The target is mitochondrial cytochrome c oxidase assembly factor 4-like, from Percomorphaceae.

Target sequence: MASPSPHDRSRKDDEDDPVEQMISRTGCAELHYAVQDCMAEHQDWRVCQTQVQAFKDCMMNFQNRRKEQLKKQQVSTDSAAR

Starting minibinder: SPERKRMMYLLNMRVVIYALIFGLSVEEALRERIAMTKSEEERELLRMIRGSPPYDVALEFLDALRQ

The two are predicted to dock like this:
């Protein structure tokens, strides 16, 4: 029988991997997992070209948008008014 | 074995994605993944990539992702 103390079902985080952390922040995680599942099933990325292309486009778009956001952030701080 | 081969392909994909994110070659990414991986079983499989068909697959895959 389980003890009455708080059940610490601490989550098993297998996601201390930098790739997993980065992918989560990009918004492309679902596409990343779709590629993984397809490759686990077929063991050939050429069979998975649709998923691979979608993931590639998502990642390239994310990196481009992040670069543009950093430039805009740098430009917008000219409020000398008090 | 077929399970080890499947695991090698999954680890190989992580090497390719790591290389893509950090702008590395496959060899550089593989070396860094080996150094940071704590599971001895996974490290052994990663080392085996270097001399096996998954290595050529990784080169082609990364090139396709960058096109």
């Amino acid at each position: 029988m389980a003890s009455p103390s708080p059940h610490d079902r601490s989550r098993k985080d297998d996601e201390d991997d930098p790739v997993e952390q980065m992918i989560s922040r990009t918004g492309c995680a679902e596409l990343h997992y779709a590629v993984q599942d397809c490759m686990a099933e077929h063991q050939d990325w050429r069979v998975c070209q649709t998923q691979v292309q979608a993931f590639k486009d998502c990642m390239m778009n994310f990196q481009n948008r992040r670069k543009e956001q950093l430039k805009k952030q740098q430009v917008s701080t000219d409020s000398a008014a008090r | 074995s077929p399970e080890r081969k499947r695991m090698m392909y999954l680890l190989n994909m992580r090497v390719v994605i790591y290389a893509l994110i950090f702008g590395l070659s496959v060899e550089e990414a593989l070396r860094e993944r080996i150094a940071m991986t704590k599971s001895e079983e996974e490290r052994e499989l990663l080392r085996m990539i270097r001399g096996s068909p998954p290595y050529d697959v990784a080169l082609e895959f990364l090139d396709a992702l960058r096109q």

However plausible they look, the structures and binding effects below are all computed, not measured.

The first mutant changes the binder's L to I at position 10 and F to M at position 61. In simulations, it is predicted to bind far more favorably than the start. On helix 1, I10 keeps leucine's contact with target A40 and adds Q36. On helix 4, M61 stays against target W45 but loses V52. Binder R14 also gains a salt bridge to target E20. Neither change can be credited alone, and both carry forward as the working design.

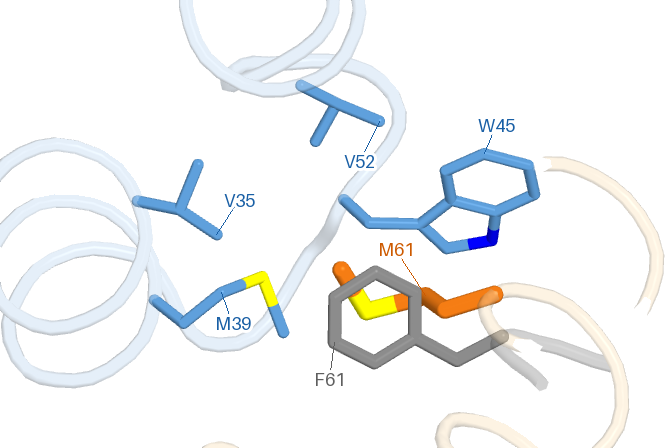
F to M at position 61 beside target V35, M39, W45 and V52, with the old side chain gray, the new one orange and target residues blue. Only one of the repeated predictions is pictured each time, with dashes for its possible hydrogen bonds; only those that persist from model to model count as bonds in the text.

Changing I to S at position 10 is classed as strongly affinity-reducing in the prediction. Serine loses target A40 and only grazes Q36, so this spot probably needs more nonpolar bulk.

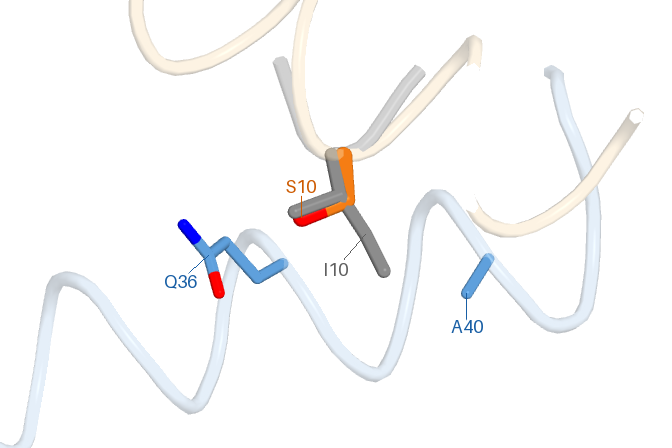
I to S at position 10, with target Q36 and A40.

With L to M at position 65, the modelled mutant looks like a much worse binder than the working design. This helix 4 side chain shifts from target F55 and K56 to V52 and F55. Methionine is still hydrophobic, which suggests that leucine's branched shape matters.

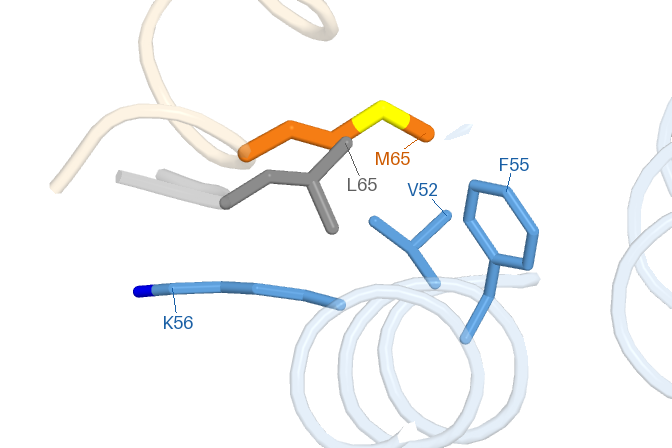
L to M at position 65, with target V52, F55 and K56.

The way I read the prediction, R to V at position 6 with L to E at position 65 is a large loss. The old residues rest on target A40 and on F55 and K56, respectively, but the mutant cannot be placed reliably. A charge beside target F55 may be costly, though there are no trustworthy new contacts to check.

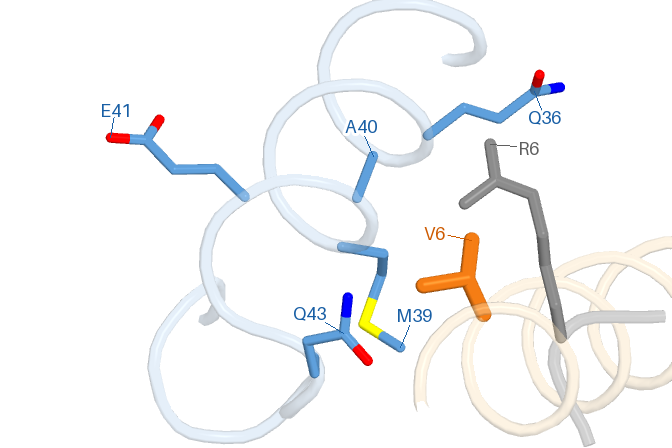
R to V at position 6, with target Q36, M39, A40, E41 and Q43.

The mutant with Y to H at position 18 and L to E at position 20 is predicted to bind much less tightly than the working design. On helix 1, H18 keeps target V19 but loses M22, while E20 hydrogen-bonds to target Q63 but gives up leucine's contact with M59. Losing cover over either methionine could explain the drop.

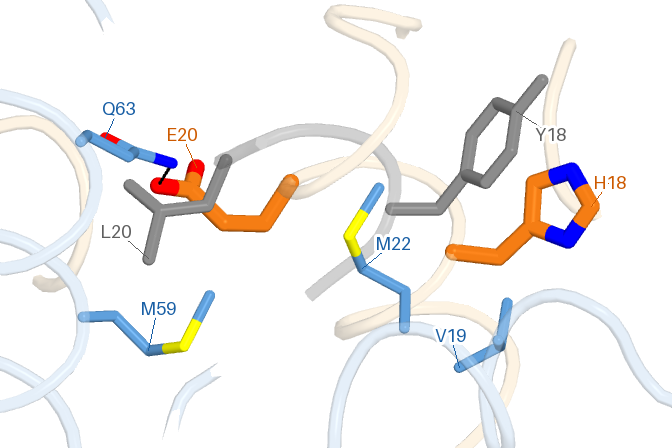
Y to H at position 18 and L to E at position 20, with target V19, M22, M59 and Q63.

After Y to F at position 18, computed affinity stands below that of the working design. Both rings touch target V19 and M22, so their contacts don't explain why the hydroxyl matters. Binder R14 does lose target V19, possibly an indirect cost.

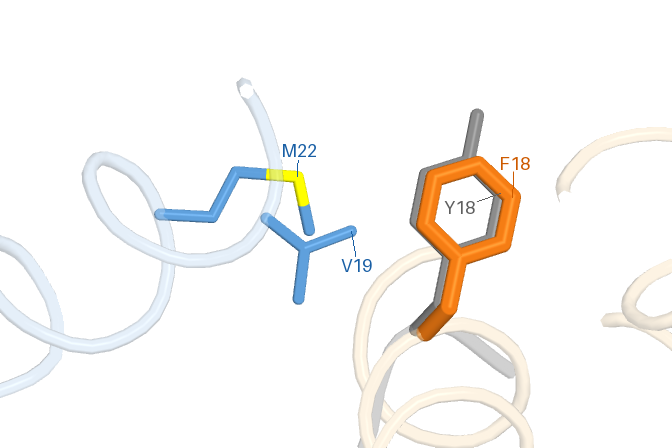
Y to F at position 18, with target V19 and M22.

In simulations, the mutant with M to S at position 13 is predicted to bind less favorably than the working design. Methionine reaches from helix 1 to target Q36 and M39, whereas serine only brushes V35 and Q36. It is probably too short to fill the space.

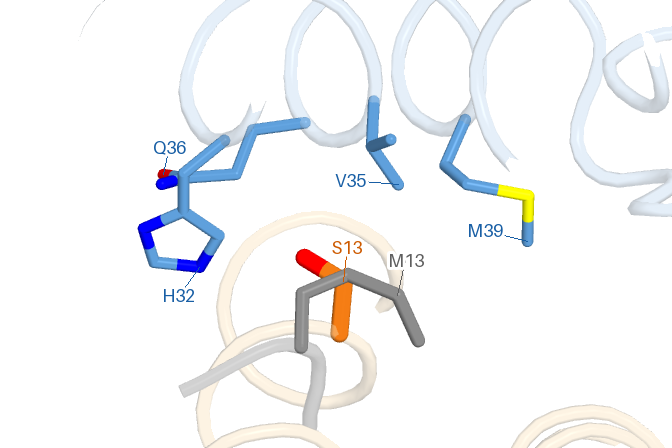
M to S at position 13, with target H32, V35, Q36 and M39.

For L to A at position 65, the predicted classification is strongly affinity-reducing. No dependable bound arrangement emerges. Since this change stands alone, I infer that leucine's bulk against target F55 and K56 helps anchor the binder.

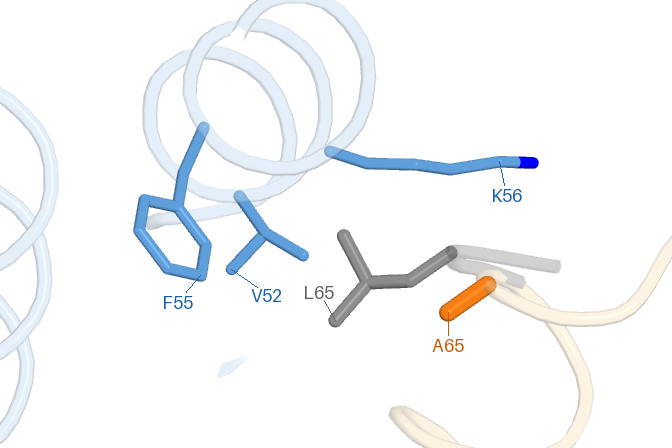
L to A at position 65, with target V52, F55 and K56.

With K to Y at position 5 and Y to N at position 9, the modelled mutant looks like a far worse binder than the working design. Y5 hydrogen-bonds to target Q43, which lysine leans on, but N9 loses tyrosine's hold on target M39 and Q43. Binder R6 and I10 also leave target A40, suggesting that this end of helix 1 loosens.

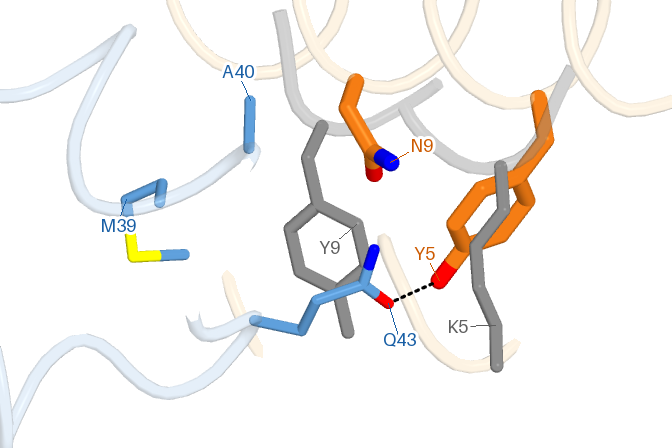
K to Y at position 5 and Y to N at position 9, with target M39, A40 and Q43.

As I see it, M to N at position 61 with A to E at position 64 is a large predicted loss. Both original residues sit against target W45, and the mutant has no convincing placement. Polar groups may suit that ring poorly, but I can't separate the two effects.

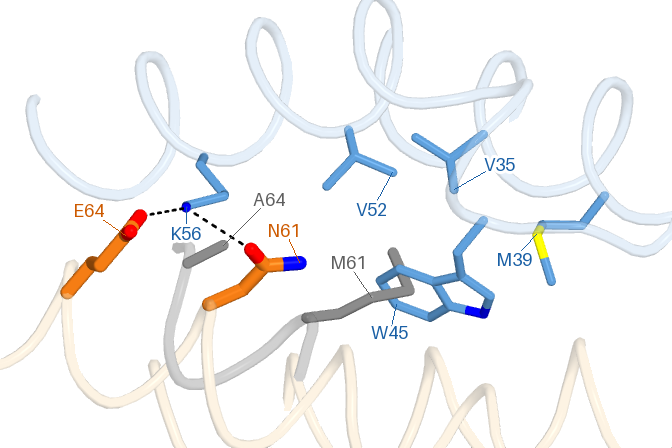
M to N at position 61 and A to E at position 64, with target M39, W45, V52 and K56.

The mutant with F to W at position 22 and E to R at position 42 is expected to bind much less tightly than the working design. Either ring at binder position 22 meets target M22. On helix 3, R42 forms a salt bridge to target D13, where glutamate has no lasting contact. These contacts don't account for the drop.

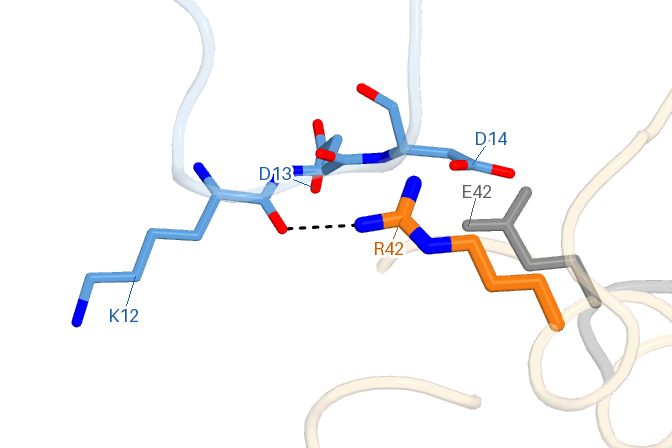
E to R at position 42, with target K12, D13 and D14.

After M to Q at position 13 and Y to K at position 18, predicted affinity stands far below that of the working design. Q13 gains hydrogen bonds to target H32 and Q36 but loses M39, and K18 keeps target V19 but loses M22. The new bonds apparently cannot repay the lost hydrophobic packing.

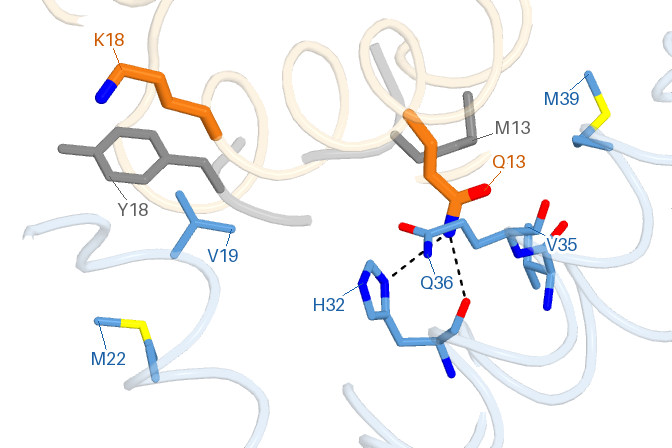
M to Q at position 13 and Y to K at position 18, with target V19, M22, H32, Q36 and M39.

In simulations, the mutant with M to Y at position 7 and I to E at position 21 is predicted to bind far less favorably than the working design. Neither residue at position 7 steadily engages the target. E21 keeps target M22 but loses T26 and the backbone hydrogen bond to R66. I suspect the charge at this largely nonpolar site, though it isn't tested alone.

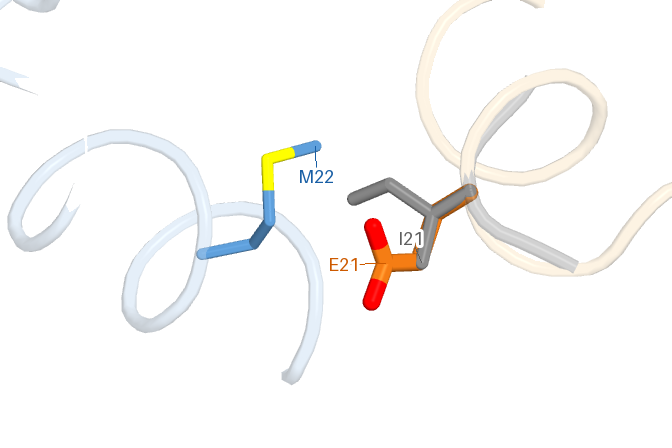
I to E at position 21 near target M22, with the old binder overlaid on the new pose.

Combining R to Y at position 6 with Y to M at position 9 is classed as affinity-reducing in the prediction. Y6 retains target A40, while M9 keeps target M39 and trades Q43 for A40. Binder K5 also loses target Q43, so reduced contact with that loop may contribute.

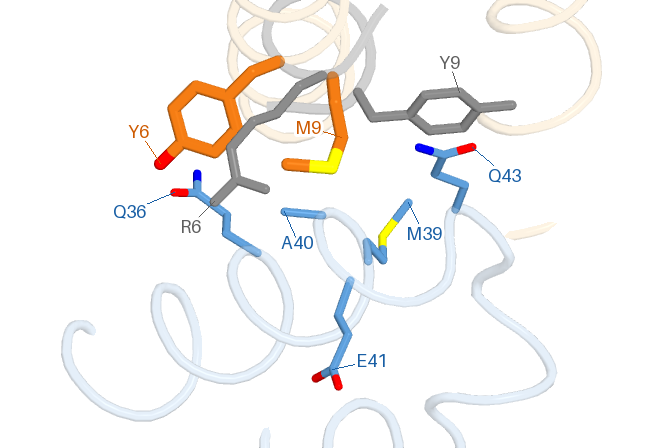
R to Y at position 6 and Y to M at position 9, with target M39, A40 and Q43.

With R to V at position 33, the modelled mutant looks like a better binder than the working design. This helix 2 position gives up a salt bridge to target D17 and packing against V19, and valine makes no lasting contact. However, binder M36 now reaches target V19, binder M13 adds target V35, and binder I10 gains a backbone hydrogen bond to target Q36. Removing the long arginine may let the surfaces settle together. V33 joins the working design.

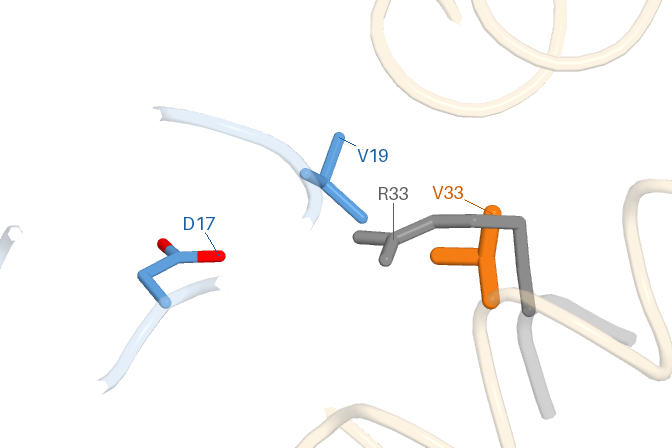
R to V at position 33, with target D17 and V19.

To my eye, I to N at position 10 with I to W at position 21 is a large predicted loss against the updated working design. N10 keeps target Q36 but loses A40, as serine does. W21 spreads over target M22, T26, F62 and R66, yet lacks isoleucine's backbone hydrogen bond to R66. Either change could be responsible.

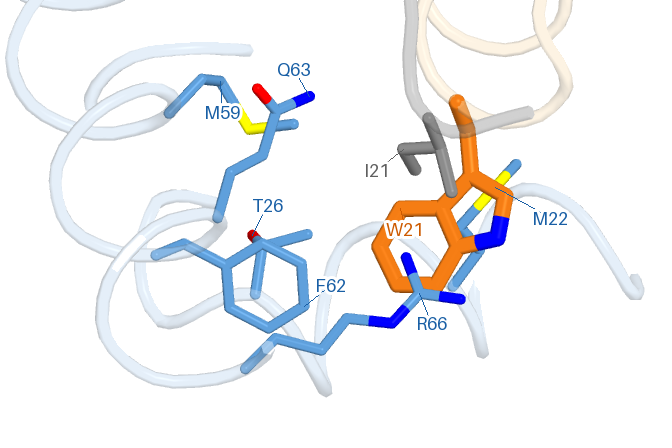
I to W at position 21, with target M22, T26, F62 and R66.

The mutant with K to I at position 5 and V to Q at position 57 is predicted to bind more tightly than the working design. I5 retains little of lysine's contact with target Q43. On helix 4, valine only skims target M39 and W45, whereas Q57 lies against W45 and hydrogen-bonds to the backbone of target Q43 and W45. That amide is the likelier contributor, though nothing isolates it. Both changes are kept.

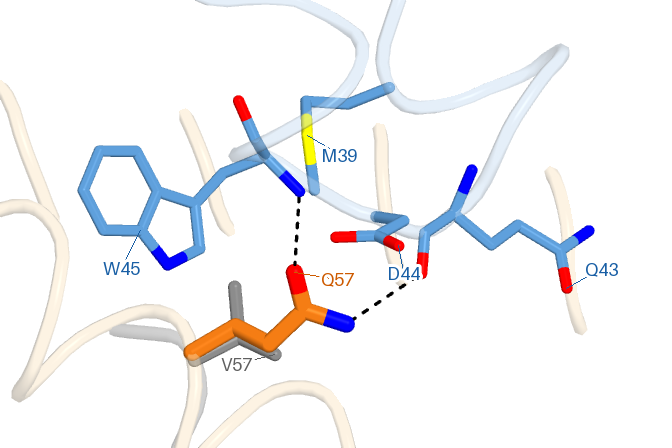
V to Q at position 57, with target M39, Q43, D44 and W45.

This is the best design overall. It carries I5, I10, V33, Q57 and M61, and is predicted to bind far better than the start.

Final sequence: SPERIRMMYILNMRVVIYALIFGLSVEEALREVIAMTKSEEERELLRMIRGSPPYDQALEMLDALRQ

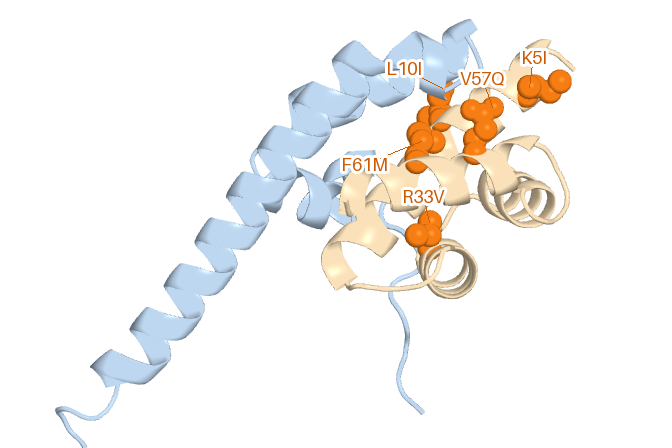
The final complex, with the target pale blue, the binder pale orange and side chains that differ from the start as orange spheres.

The predictions favor a mostly hydrophobic face built from binder helices 1 and 4. On helix 1, that means nonpolar I10 and M13 against target V35, Q36, M39 and A40, with tyrosines at position 9 (on target M39 and Q43) and position 18 (on target M22). Aliphatic binder residues I17, L20 and I21 surround target M59. On helix 4, binder M61 and A64 meet target W45, and leucine at position 65 suits target F55 and K56 much better than methionine or alanine does. Single changes support the preferences at positions 10, 13, 18 and 65, while the others rest on paired changes or contacts alone.

Polar binder residues appear to fit where they have specific partners: Q57 with the target backbone at Q43 and W45, R14 with target D17 and E20, and K38 with target D16. A salt bridge is no guarantee, though, since valine is favored over arginine at binder position 33. Above all, the predictions argue against shrinking the main hydrophobic side chains or trading their packing for charges and hydrogen bonds.